Side-chain replacements in a nanobody against dihydrodipicolinate reductase

The target was dihydrodipicolinate reductase from Pseudomonadota, possibly a single domain of it. Its site combined strands rich in aromatic residues with neighbouring loops.

Target sequence: MRRIALAAMMMPAMAFAESWLPLTGDEVRSALEARTLIYDNGARQEFLPSGRTLYSAGEDSWGYWRVEGDRYCSTWPPSDLWACYALERSGDKLRFVGASGDVIQGVYAE

Starting nanobody sequence: QVQLVESGGGLVQPGGSLRLSCAASGFSVGTSLMTWVRQAPGKGPEWIATIDPFGATHYADSTKGRFTISRDNAKNTLYLQMTSLKPEDTALYYCARVLLGEDEEEPNEYRGPGTQVTVSS

The two are predicted to dock like this:
Amino acid sequence: MRRIALAAMMMPAMAFAESWLPLTGDEVRSALEARTLIYDNGARQEFLPSGRTLYSAGEDSWGYWRVEGDRYCSTWPPSDLWACYALERSGDKLRFVGASGDVIQGVYAE
Amino acid sequence: QVQLVESGGGLVQPGGSLRLSCAASGFSVGTSLMTWVRQAPGKGPEWIATIDPFGATHYADSTKGRFTISRDNAKNTLYLQMTSLKPEDTALYYCARVLLGEDEEEPNEYRGPGTQVTVSS
């Protein structure tokens, strides 16, 4: 009695790459303005409509933020130089992508 | 109970290299605005490099292209790689966690005791 094993050709399950969608300038503003993020490292950041931003990691630090084109930009005194990031969304997650490909990821606090 | 402890300073010849370390405790360097500052005798402090929470780096013109700020989040340590050192780089180097309060005009600085770098023949 021979069992004919039909080897189902199981295509390897394609690892689901998270789908990250880039945000445009209006979407960047809407994603951040008046919102609070909690980052994977445990820090929190609040983005005020005034252009002030509060970064909290045990203690508070205030900086400035703005949208330039499709990017989030911030500066942190005493530095007067701005650093800018592309913003991307995947479901409930948000990430900031720097010019060298560095990534900071978080979720909304609420 | 924030603590920062710098190390890696010393005497080096012009054109030499050093790597400074800043061991942090009581907070995470990877989530903080961190900076390197130097102070030569008889001078005010000079901001030389900054790394923000997102990893963006900024450098003063005096050290741009010669110094590199970096961090190792697993060791909770900030670094300053210095190359092409000059006698004018002689100073006390310290790391700082920089905070600006909501209503304050000037940032608050939490710093370590520093490590001496001396560039001399």

On the target, the strands contributed Y39, Y55, S61, W62, Y85, F96 and I104, among others, while the loops supplied E59 and the stretch W76, P77 and P78. Numbering runs sequentially along each chain, without an antibody scheme. Every structure and binding effect described here was computed rather than measured. Each variant was made from the best design so far, called the parent.

The replacement L33->I, in CDR1, was predicted to be highly advantageous. Both side chains rested against target W76, while binder T31 moved from target N41 to A57. The beta-branched isoleucine may have seated the loop better, though the contacts hardly explain so large a gain. This variant became the parent.

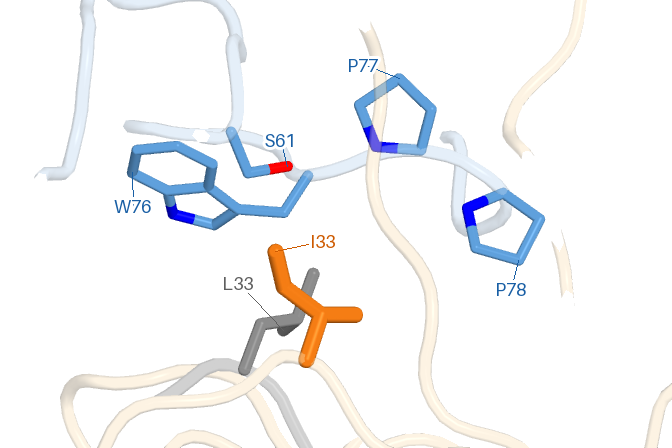
L33->I beside target S61, W76, P77 and P78, with the old side chain gray, the new one orange and target residues blue. These views use one predicted model apiece and draw its polar contacts as dashes; only those that persist from model to model count as bonds in the text.

Combining F54->I in CDR2 with E102->W in CDR3 was predicted to be severely damaging. In the parent, F54 lay among target Y39, Y85, F96 and I104, and E102 touched target W62 and made a backbone hydrogen bond to target R52. The variant could not be placed reliably, so the cause remained unclear.

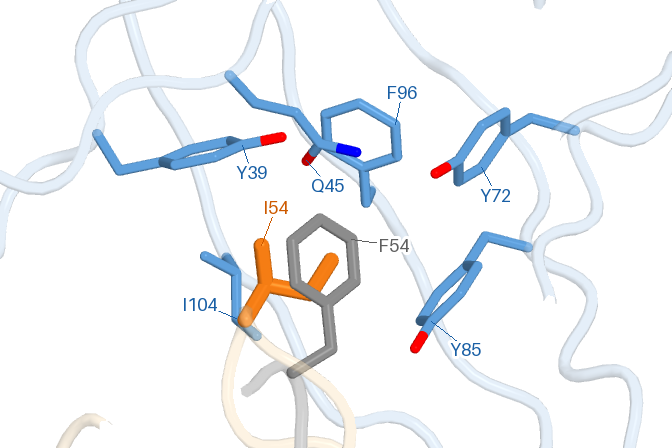
F54->I with target Y39, Y85, F96 and I104.

T35->Q in CDR1 and L99->G in CDR3 were together predicted to be very damaging. Binder Q35 gained a hydrogen bond to the backbone of target W76, but glycine gave up the leucine's contact with target E59. Lost packing and a floppier CDR3 may have outweighed the new bond.

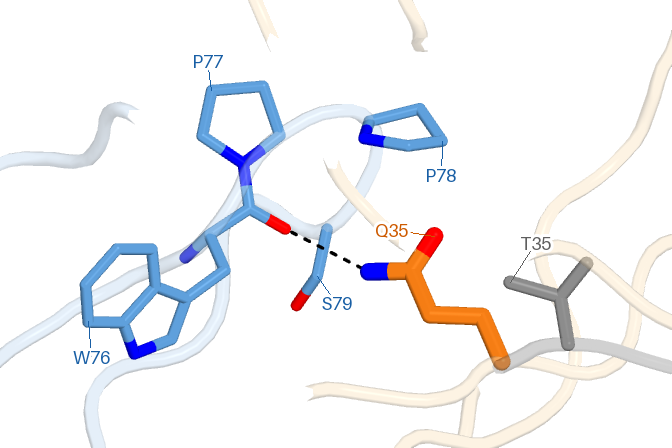
T35->Q near target W76, P77, P78 and S79.

Heavy damage was predicted for the CDR3 pair R97->S and L100->I. Binder L100 had lain against target W62 and P77, with backbone hydrogen bonds to target S61 and W62. In the shifted pose, I100 only grazed target D60, and S97 lacked the arginine's contact with target E59. Either replacement could have dislodged the loop.

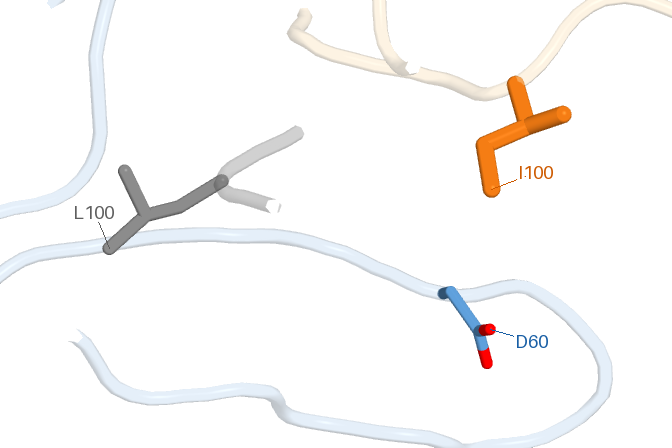
L100->I near target D60, with the old binder laid onto the new pose.

A variant carrying D52->Y in CDR2 and G101->E in CDR3 was predicted to be strongly damaging. Binder D52 had contacted target W76, and G101 had skimmed target R52 and W62. Both replacements added bulk, but with no dependable model of the complex, crowding was only a guess.

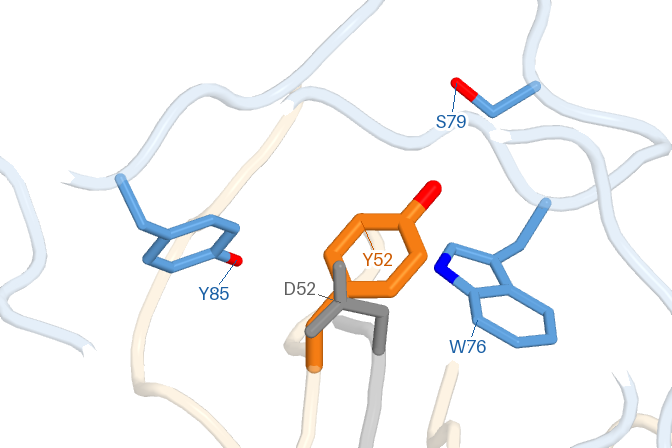
D52->Y with target W76, S79 and Y85.

D52->E and P53->F, neighbours in CDR2, were predicted to be advantageous. Binder E52 kept the contact with target W76. Where proline had reached only target Y55, phenylalanine also met S61 and W76, plausibly filling space between two aromatic side chains. The pair was carried forward together, joining I33.

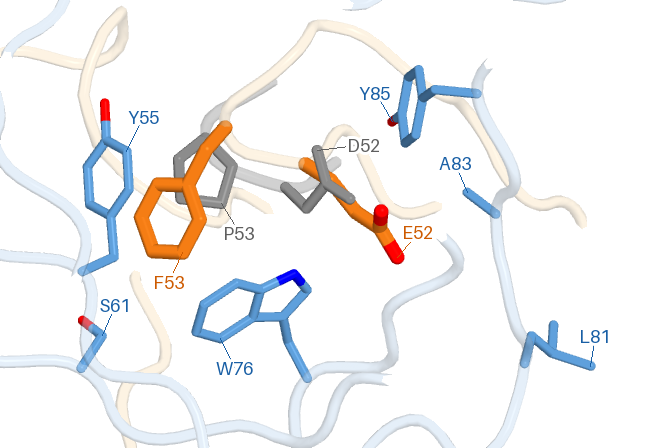
P53->F and D52->E among target Y55, S61, W76 and Y85.

The reversion F53->P, made with P107->D in CDR3, was predicted to be highly damaging. Binder position 53 again touched only target Y55, and D107 lost the proline's hold on target P77 and P78. New contacts elsewhere, including a hydrogen bond from binder Y110 to target E59, apparently could not compensate.

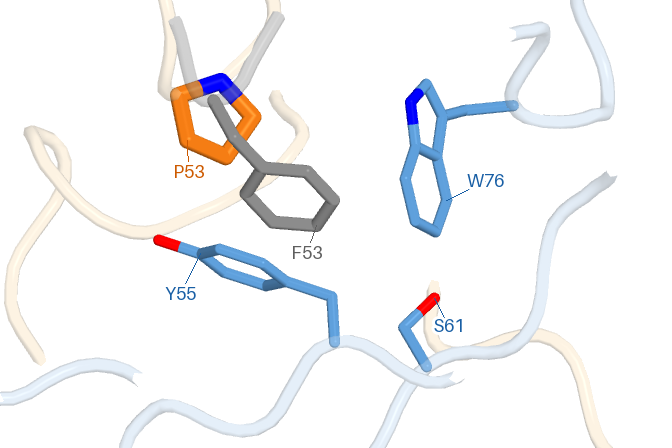
F53->P with target Y55, S61 and W76.

For G30->Y in CDR1 with F53->V, the prediction was severe damage. Binder Y30 merely brushed target N41, as glycine had. Valine retained target Y55 and W76 but fell short of S61, so the variant seemed to surrender packing for nothing in return.

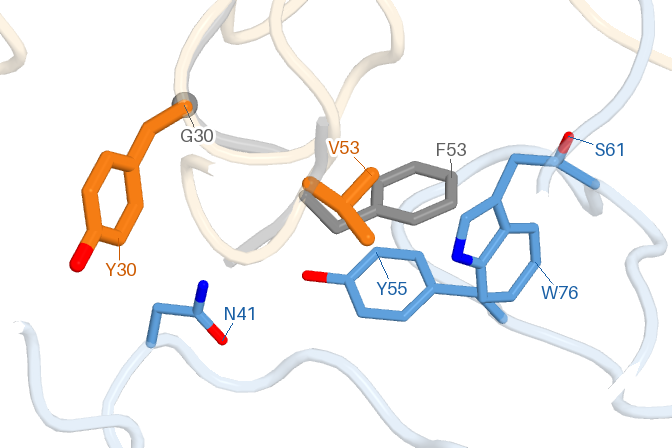
F53->V and G30->Y with target N41, Y55, S61 and W76.

On its own, F53->L was predicted to be strongly damaging. Leucine also kept target Y55 and W76 while losing S61. This variant isolated binder position 53 and suggested that hydrophobicity was not enough there: the reach and flat face of the ring probably mattered.

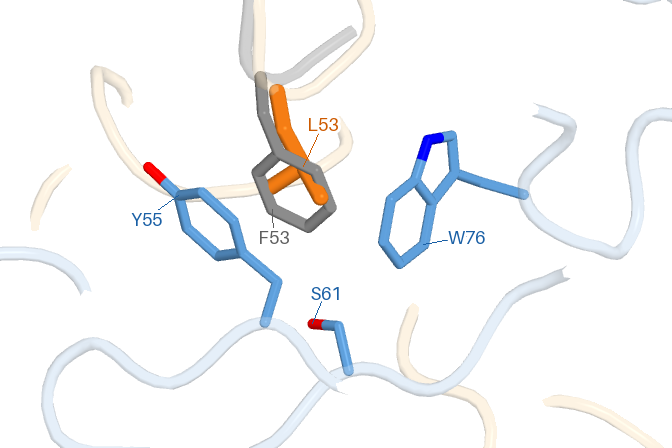
F53->L beside target Y55, S61 and W76.

The adjacent CDR3 replacements V98->H and L99->Y were predicted to be advantageous. Their target partners stayed the same, P78 for the first and E59 and S61 for the second. Binder L100, however, regained a backbone hydrogen bond to target S61 that had vanished when E52 and F53 arrived. The rings may have settled the loop against that strand, and both entered the parent.

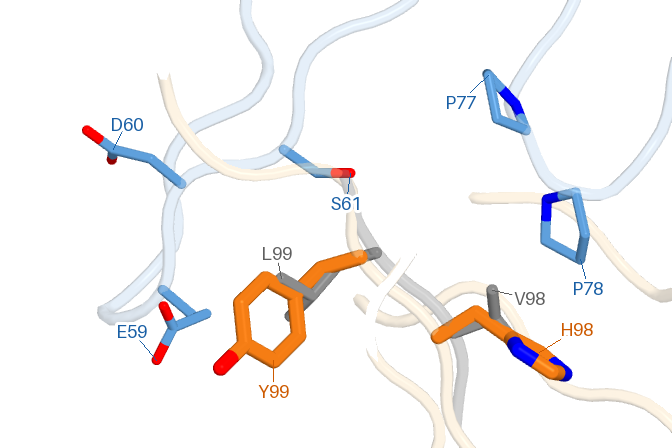
L99->Y and V98->H with target E59, S61, P77 and P78.

Pairing I33->E with F53->I was predicted to be very damaging. Both parent residues had leaned on target W76, and the variant yielded no trustworthy pose. A charge beside that tryptophan, the missing ring, or both could have been responsible.

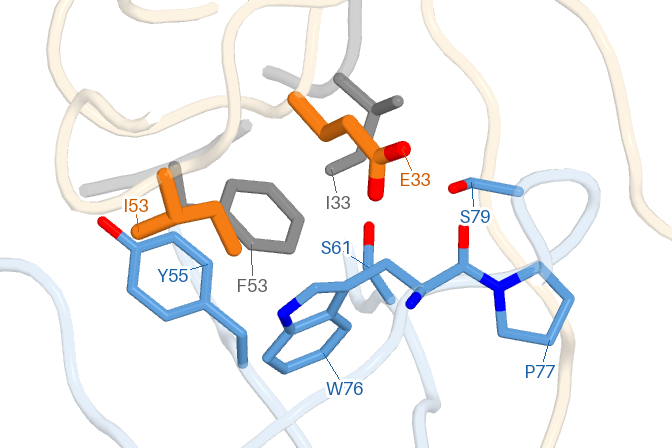
F53->I and I33->E near target Y55, S61 and W76.

G101->K in CDR3 was predicted to be tolerated, with essentially no change. Glycine had scarcely reached target W62, whereas lysine formed a salt bridge with target E59. Such bridges often repay little more than the cost of shedding water and ordering a long side chain, which may have applied here. The parent kept glycine.

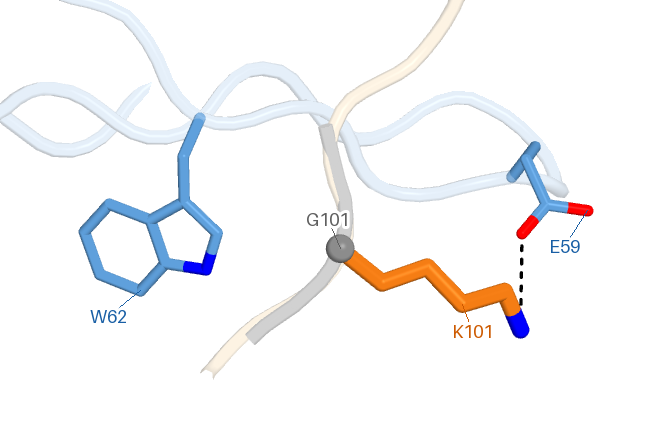
G101->K with target E59 and W62.

Together, T31->L in CDR1 and F54->P were predicted to be severely damaging. Binder L31 added a contact with target N41, but proline held only target Y85 and I104, losing Y39 and F96. It probably left this hydrophobic pocket partly empty.

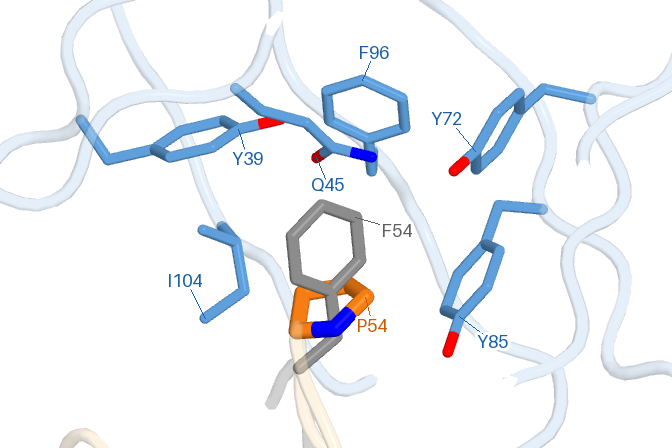
F54->P among target Y39, Y85, F96 and I104.

A large damaging effect was predicted for F54->L with Y99->I. Leucine preserved most of the pocket contacts but missed target Y39, and isoleucine kept target E59 but missed S61. Binder F53 and H98 lost contacts as well. Aliphatic side chains seemed poor substitutes for these rings, although the two effects could not be separated.

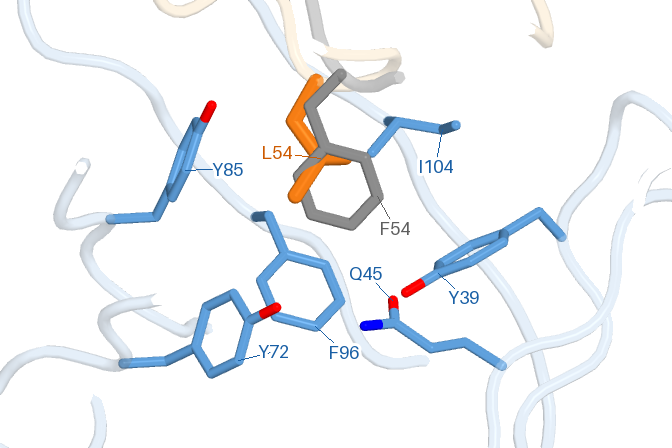
F54->L among target Y39, Y85, F96 and I104.

The single replacement L100->Q was predicted to be tolerated, leaving the variant level with the parent. Glutamine stopped packing against target W62, yet kept the P77 contact and the backbone hydrogen bonds to target S61 and W62. The main chain may therefore have mattered more here than the side chain. Leucine was retained.

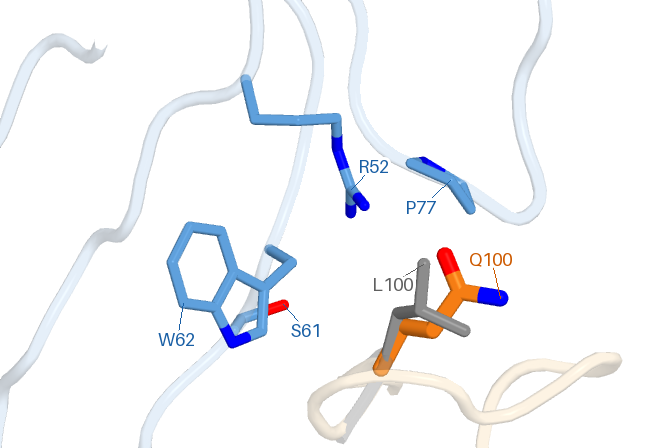
L100->Q with target R52, S61, W62 and P77.

T31->W combined with Y99->R was predicted to be highly damaging. Tryptophan reached target Y39, N41 and I104, and arginine formed a salt bridge with target E59. Meanwhile, binder F53 and L100 lost their links to target S61, and binder H98 left target P78. The new contacts appeared to come at the expense of more useful ones.

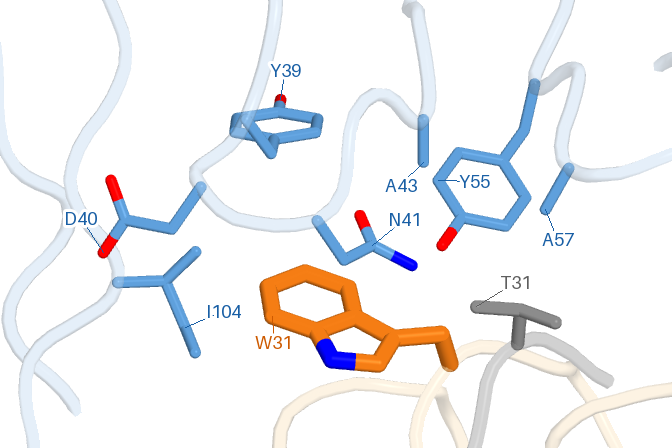
T31->W near target Y39, N41, Y55, A57 and I104.

With R97->M in CDR3, predicted binding was about unchanged, making the replacement tolerated. Arginine had rested against target E59, while methionine made no lasting contact, which implied that this interaction contributed little. The parent stayed as it was.

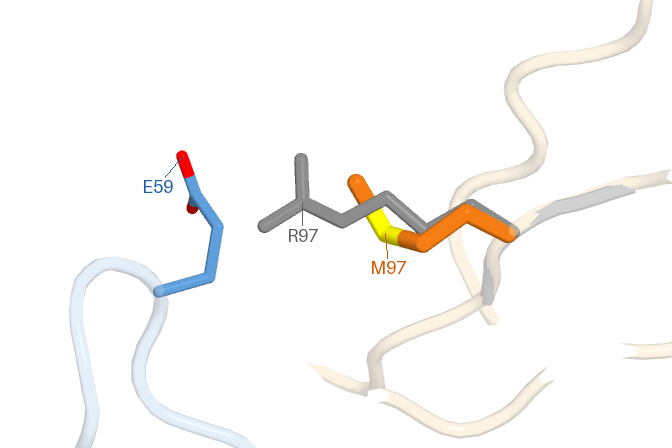
R97->M with target E59.

L100->D and E102->W, both in CDR3, were predicted to be strongly damaging. Aspartate lost the leucine's packing and both backbone hydrogen bonds to target S61 and W62, and tryptophan found no stable partner. As in the variant containing I100, the damage coincided with loss of this backbone pairing.

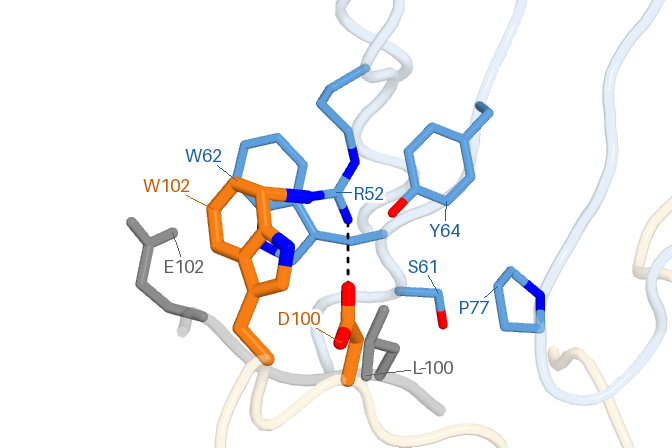
L100->D and E102->W with target R52, S61, W62 and P77.

The best design carried L33->I, D52->E, P53->F, V98->H and L99->Y. It was predicted to bind far better than the starting nanobody, and its interface was modelled with confidence.

Final sequence: QVQLVESGGGLVQPGGSLRLSCAASGFSVGTSIMTWVRQAPGKGPEWIATIEFFGATHYADSTKGRFTISRDNAKNTLYLQMTSLKPEDTALYYCARHYLGEDEEEPNEYRGPGTQVTVSS

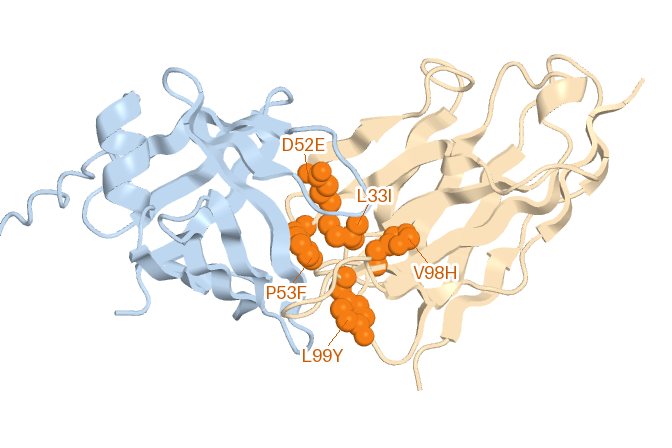
The final complex, with the target pale blue, the binder pale orange and side chains that differ from the start as orange spheres.

Against this target, the predictions favored two phenylalanines in CDR2: F53 spanning target Y55, S61 and W76, and F54 among target Y39, Y85, F96 and I104. The evidence was firmer for F53, since F54 was never replaced alone. Beside target W76, they preferred isoleucine to leucine at binder position 33. In CDR3 they favored H98 and Y99 as a pair, and a residue at position 100, leucine or glutamine, that kept its backbone bonded to target S61 and W62.

The predictions disfavored variants that traded the rings at binder positions 53, 54 or 99 for nonaromatic side chains, or that pulled CDR3 off the target strand. Salt bridges to target E59 brought no evident benefit, so close aromatic packing and intact backbone pairing appeared to count for more than added charge.